Biochemist: The target is the DUF1801 domain-containing protein from Microbacteriaceae bacterium.

Target sequence: MRKLERDEAELYFDLIPKSQAEVLLDLRARLVKLAKAEEDLIISYQLPTIRVEGKNFLAFAAWKDFYSIYLLSGRLGEFIADELTQGDLDKSTLRFAWNERVTDKTLKLLIKAKKEELAAKAR

Starting binder: MSAYEEGYDVFLGRMLGLMDEAENGRVDPPEFERGFALYDDYFAAFLEAKRLVAAAPSEAAVEPEVREILREPARRLDRAIEELERQ

Predicted structure:
Amino acid sequence: MRKLERDEAELYFDLIPKSQAEVLLDLRARLVKLAKAEEDLIISYQLPTIRVEGKNFLAFAAWKDFYSIYLLSGRLGEFIADELTQGDLDKSTLRFAWNERVTDKTLKLLIKAKKEELAAKAR
Amino acid sequence: MSAYEEGYDVFLGRMLGLMDEAENGRVDPPEFERGFALYDDYFAAFLEAKRLVAAAPSEAAVEPEVREILREPARRLDRAIEELERQ
């Protein structure tokens, strides 16, 4: 499994339509601020990834008709499914139409659940 | 929404989670490497499917070809991921 450098992450945004890049960069900026994540762009498996305290936290991607947030956890979706008010959750993938902006309420839910999961794994 | 892209999206999300588990020592390394090899095969098939769609007048025009290209790689990968996730 190959970990990509920051320059490759910046190329990701150069290779998608500008309107899509604006949506994802807004999403990233809000995640970094709300989760107090590392500001460096990281690629895990060719996708932009948010890291918190040296650990992969959430990843995300653009597709033709939608964008996705990846929970990086087979079980985290089960814990938050009843509290989600937007998006289409399928296993560890949370999918949004391009015209559906992720609300700060949803981002805070994801961040809280993910921080609790990582804290539990650290004991 | 494009069914072939949604399929890849789900596999990608599952593989990212397994990669994180492997980094934390929760997945057997040889077993993960076998699953990753199947993911590479699926990704190659996905890229071929994407090129067919890009060259076609519409996705519908090549839907049977796309489905055929992805069928076996997706089936093998799904089985491997399910086995890894049960660990």

Structural biologist: All structures and binding outcomes here are computed predictions, not measurements.

Biochemist: The first step is F46->I, in the binder's second helix, where the phenylalanine grazes target W63. Is this variant a predicted improvement over the starting design?

Structural biologist: No, it's a big step backward, with no reliable binding pose. So slight a contact hardly explains that; the ring may support the binder's own fold.

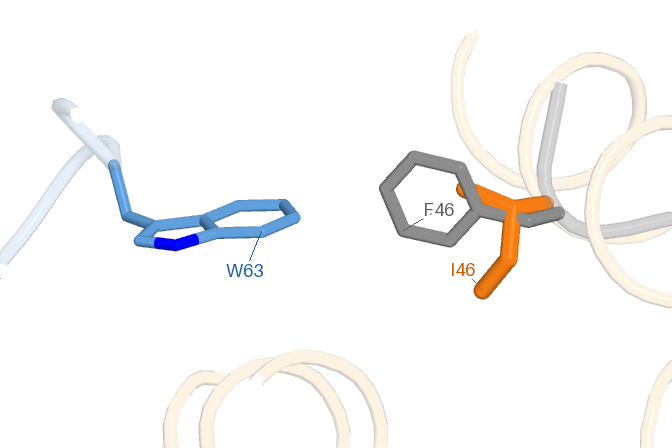
F46->I overlaid on the earlier pose near target W63, with the old side chain gray, the new one orange and target residues blue. Only one of the repeated predictions is pictured each time, with dashes for its possible hydrogen bonds; the description keeps to bonds found in a majority of the models.

Biochemist: Binder E23, in the first helix, just brushes target N56. Any predicted binding penalty from E23->Q?

Structural biologist: Yes, a heavy one, and the binder's placement becomes uncertain. Glutamine keeps the size but drops the charge, so charge may matter, though the contacts don't show why.

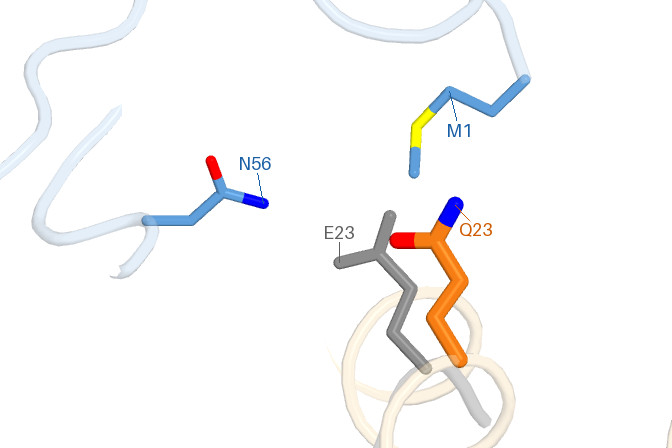
E23->Q with target M1 and N56.

Biochemist: Binder E5 lies against target W63 and F66, near the similarly charged D65. Is binding predicted to be tighter or looser after E5->K?

Structural biologist: Much looser, and no convincing complex emerges. Lysine might have been expected to attract target D65, so that local pairing seems a poor guide. The starting design remains the incumbent.

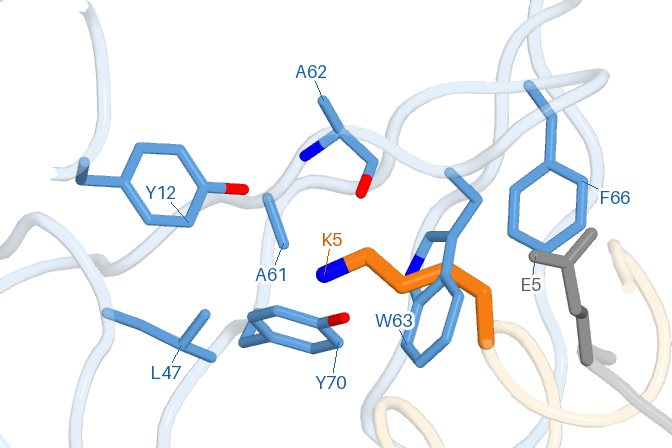
E5->K overlaid on the earlier pose, with target residues including W63, F66 and Y70.

Biochemist: Binder F43, in the second helix, has no consistent target contact. Does F43->E improve on the incumbent's predicted binding?

Structural biologist: Yes, it's an improvement, and it carries forward. Glutamate makes no lasting contact either, but binder L16 gains target L47, while binder L12 and Y39 lose target Y45 and binder M19 loses target S44. The benefit is presumably indirect, perhaps through how the helices settle together.

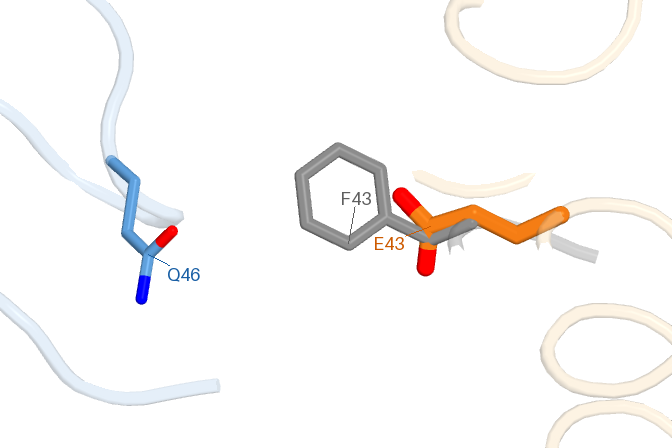
F43->E with target Q46.

Biochemist: Binder Y8, in the first helix, rests on target W63. Any modelled penalty from Y8->Q?

Structural biologist: None; it's a bonus, and the incumbent now includes it. Glutamine still lies against that tryptophan, so an aromatic ring appears unnecessary here. The contacts don't reveal why glutamine does better.

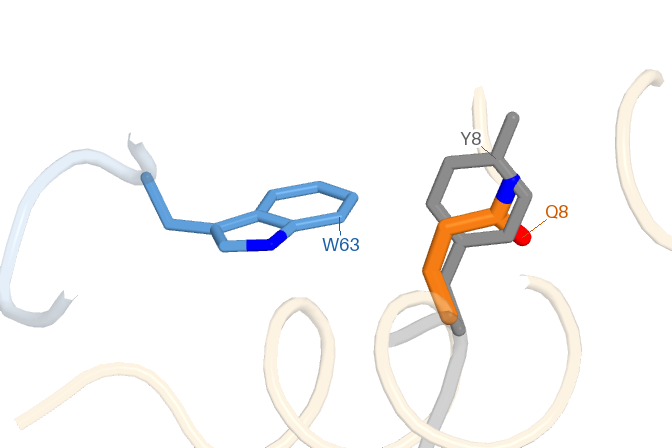
Y8->Q beside target W63.

Biochemist: M1, at the binder's tip, only skims target D65. Tighter or looser predicted binding after M1->P?

Structural biologist: Neither, really, so methionine stays. Proline skims the same aspartate, while binder L16 and M19 lose contact with target Y45. The tip probably contributes little.

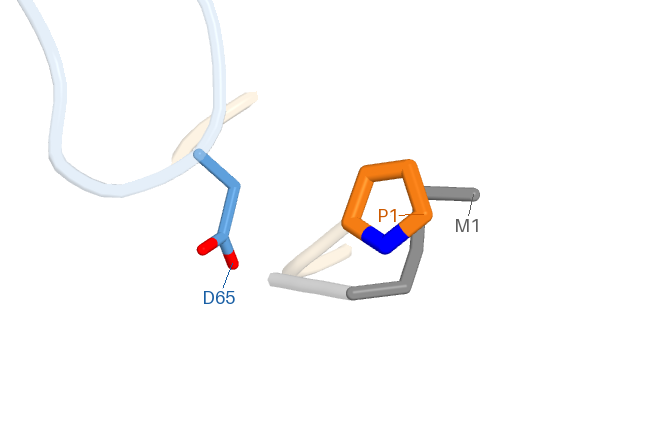
M1->P near target D65.

Biochemist: Next is E5->D + V10->L. Binder E5 leans on target W63 and F66, and binder V10 on target D90. Is the pair a predicted improvement?

Structural biologist: No, it's on par, and isn't kept. The shorter aspartate retains both aromatic contacts and no longer sits close to target D65, while leucine reaches target K91 as well as D90. Both may be tolerated, or their effects may cancel.

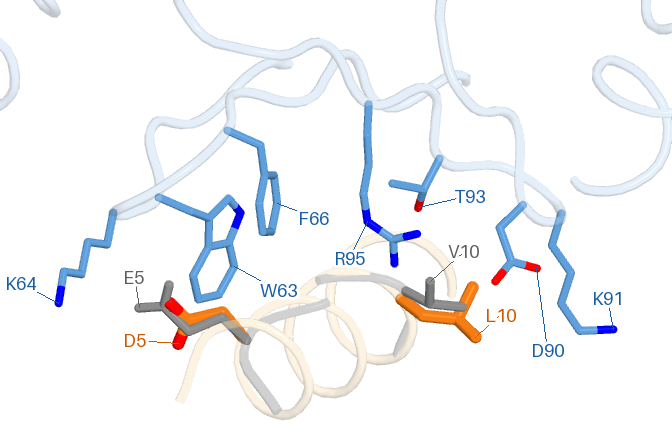
E5->D + V10->L with target residues including W63, F66, D90 and K91.

Biochemist: Binder D9 hydrogen-bonds to target W63, S68 and Y70, touches F66 and forms a salt bridge with R95. Any computed penalty from D9->Y?

Structural biologist: Yes, a severe one, leaving no trustworthy pose. A bulky, neutral tyrosine cannot make the salt bridge and probably crowds a site suited to a small carboxylate.

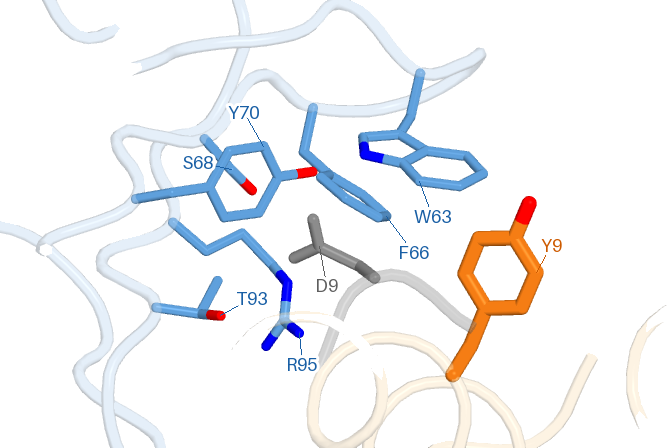
D9->Y overlaid on the earlier pose, with target residues including W63, S68, Y70 and R95.

Biochemist: Binder L16, midway along the first helix, nestles against target Y45, L47 and Y70. Should we expect tighter or looser binding after L16->F?

Structural biologist: Looser. The ring keeps target L47 and Y70 but trades Y45 for L72, and the salt bridge to target K121 passes from binder E21 to D20. Phenylalanine is suitably hydrophobic, but its bulk may nudge the helix out of place.

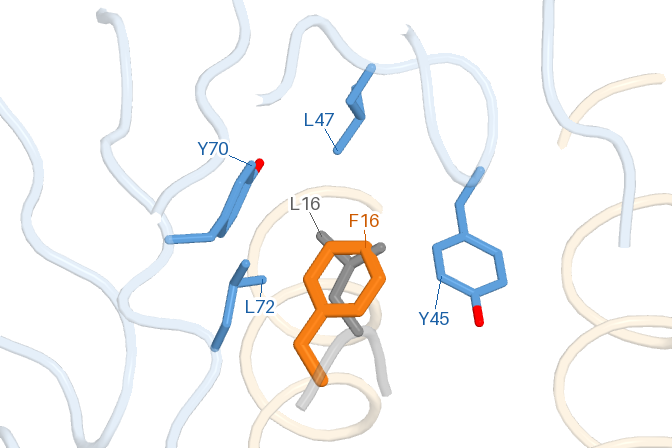
L16->F among target Y45, L47, Y70 and L72.

Biochemist: Now R14->E + E23->H. In the incumbent, binder R14 touches the likewise positive target K91, and binder E23 lies against target Y45 and hydrogen-bonds to it. Is this a predicted improvement?

Structural biologist: No, it's a major setback, without a dependable docking. Losing E23 could be responsible, since glutamine there also fared badly, but this step cannot separate the mutations.

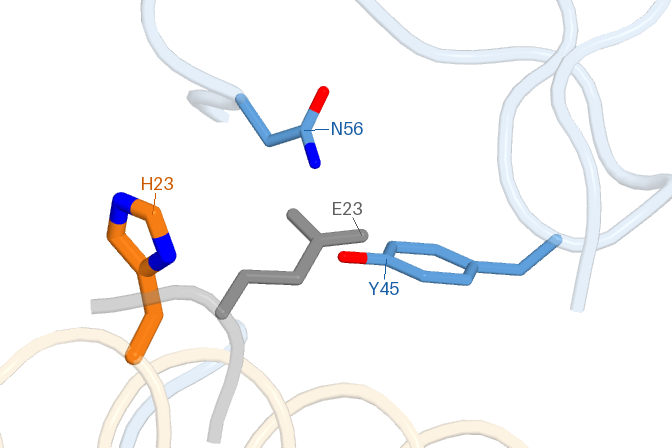
E23->H overlaid on the earlier pose near target Y45 and N56.

Biochemist: E5->A + R14->M changes the binder residues that meet target W63 and F66, and target K91, respectively. Any predicted penalty?

Structural biologist: Yes, a large one; the binder finds no clear placement. Alanine may be too small to cover those rings, or the lost acid may matter, but methionine could share the blame.

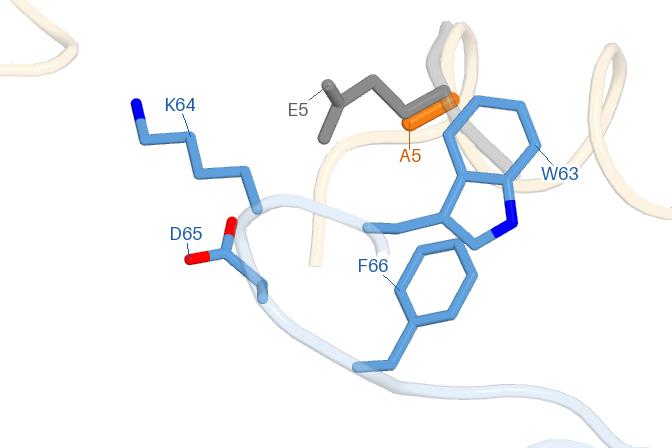
E5->A with target W63, K64, D65 and F66.

Biochemist: Binder L16 occupies the target's Y45, L47 and Y70 patch, while binder F36, in the second helix, grazes target M1. Tighter or looser modelled binding after L16->R + F36->M?

Structural biologist: Far looser, with no credible pose. Putting a charge against that hydrophobic patch is the likelier cause, although the methionine's effect isn't isolated.

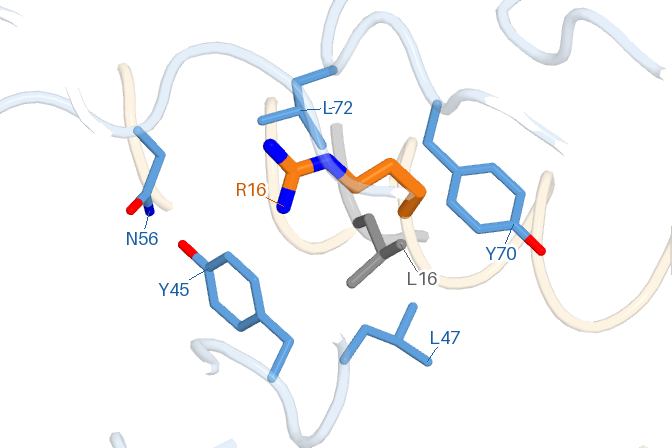
L16->R overlaid on the earlier pose, with target residues including Y45, L47 and Y70.

Biochemist: Binder E21 forms a salt bridge with target K121. Is the E21->K variant predicted to beat the incumbent?

Structural biologist: No, it's a step backward. Lysine finds no steady partner, plausibly because target K121 repels it. Binder D20 takes over the bridge and binder L16 gains target L72, but binder E6 loses its backbone hydrogen bond with target R95.

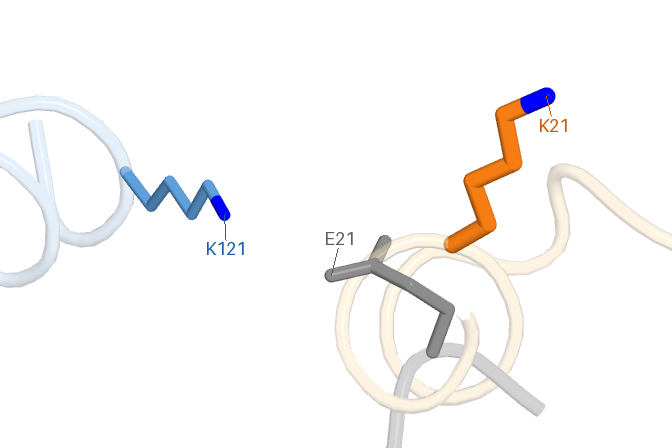
E21->K near target K121.

Biochemist: Binder L12 contacts target L47, and binder D20 lightly brushes target Y45 and N56. Any expected penalty from L12->F + D20->L?

Structural biologist: Yes, a penalty. Yet phenylalanine adds target Y70, and the new leucine rests on target N56 and L72. Extra hydrophobic contact apparently doesn't guarantee a better fit, and either mutation could be responsible.

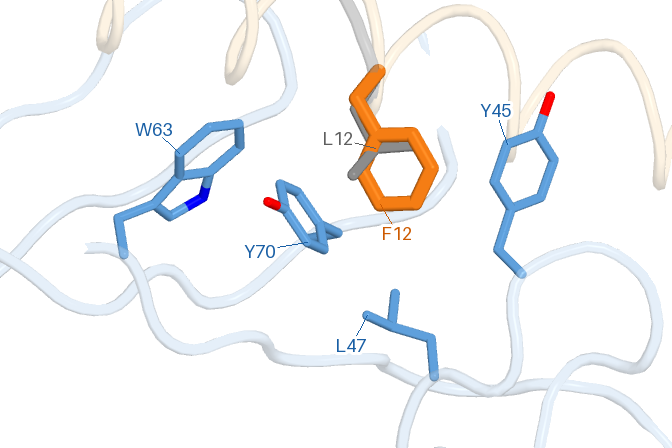
L12->F among target Y45, L47, W63 and Y70.

Biochemist: L16->D alters only the binder leucine lying against target Y45, L47 and Y70. Tighter or looser in the prediction?

Structural biologist: Much looser, and the complex is no longer well defined. Burying a carboxylate there would cost it its surrounding water. Together with the earlier variants, this suggests the patch prefers a medium-sized hydrophobic side chain.

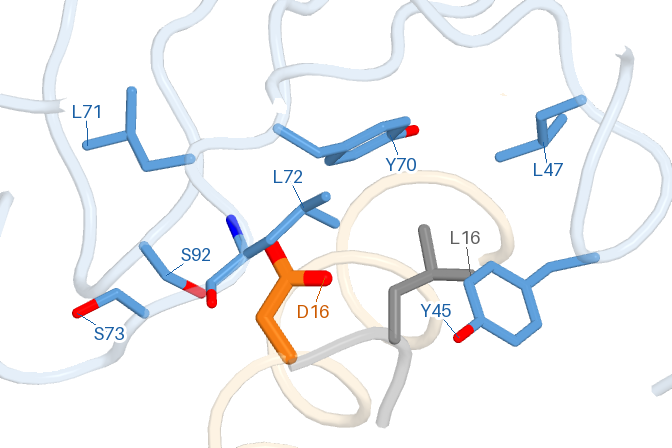
L16->D overlaid on the earlier pose, with target residues including Y45, L47, Y70 and L72.

Biochemist: Take Q8->P + D9->E. Binder Q8 touches target W63, and binder D9 holds the polar network with target W63, S68, Y70 and R95. Is that a predicted improvement?

Structural biologist: No, it's on par, so the incumbent stands. Proline still meets target W63. Glutamate keeps the bridge to target R95 but loses the hydrogen bonds, and the pose shifts, moving binder E5 from target W63 and F66 to K64. Given tyrosine's result, negative charge may be what matters most at position 9.

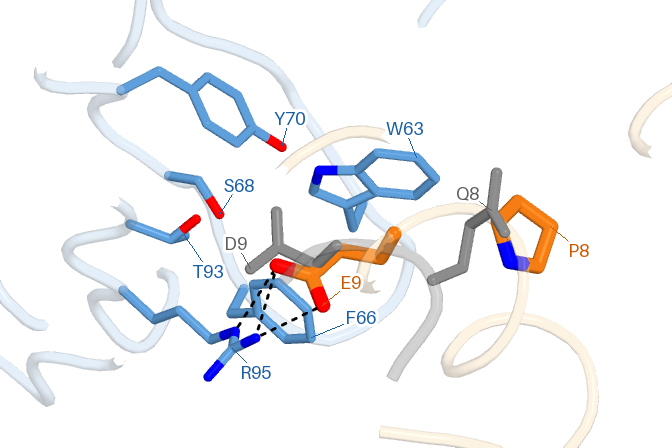
Q8->P + D9->E with target residues including W63, F66 and R95.

Biochemist: Binder V10 sits against target D90, and binder R14 against the like-charged target K91. Any computed penalty from V10->T + R14->D?

Structural biologist: None; it's a bonus, and both join the incumbent. Threonine keeps valine's contact and adds hydrogen bonds to target D90 and R95, while aspartate replaces the repulsion from target K91 with a salt bridge. Both plausibly suit this charged edge, but neither can be credited alone.

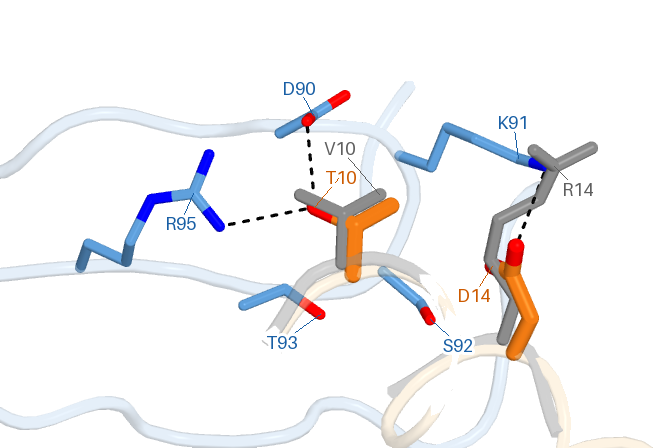
V10->T + R14->D with target residues including D90, K91 and R95.

Biochemist: Binder G17, in the first helix, scarcely reaches target L72. Tighter or looser predicted binding after G17->A?

Structural biologist: Far looser, so glycine stays. Alanine presses on target L72 and S73, while hydrogen bonds vanish between the binder's G13 backbone and target S92, and between binder D20 and target N56. Even a methyl group seems to prop the helix away.

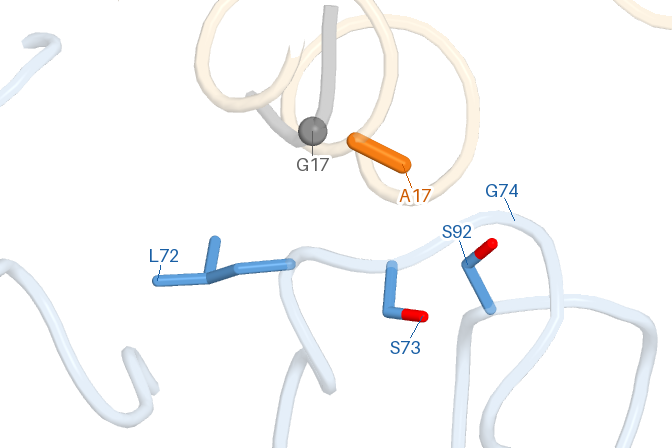
G17->A beside target L72, S73, G74 and S92.

Biochemist: Which design comes out best overall?

Structural biologist: The one carrying Y8->Q + V10->T + R14->D + F43->E. It is predicted to bind far better than the start, with a confidently modelled interface.

Its sequence: MSAYEEGQDTFLGDMLGLMDEAENGRVDPPEFERGFALYDDYEAAFLEAKRLVAAAPSEAAVEPEVREILREPARRLDRAIEELERQ

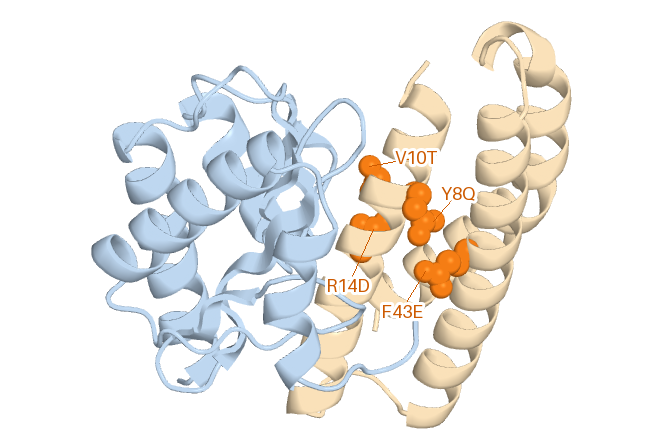
The whole final complex, with the target pale blue, the binder pale orange and side chains that differ from the start as orange spheres.

Biochemist: So what does this target want from a binder?

Structural biologist: The predictions favor an interface carried by the binder's first helix. They favor an acid at position 9 facing target R95, with aspartate also bonding to target W63, S68 and Y70. Leucines at binder positions 12 and 16 suit the target's Y45, L47 and Y70 patch, and glycine at 17 appears to allow a close approach.

Around that core, they favor acids at binder position 5, over target W63 and F66, and at 21, opposite target K121. Threonine at 10 together with aspartate at 14 complements target D90, K91 and R95. Binder Q8, E23, E43 and F46 are also preferred, for reasons the contacts leave unclear.

They disfavor a large ring at binder position 9, charge or extra bulk at 16, even alanine at 17, and lysine at 5 or 21.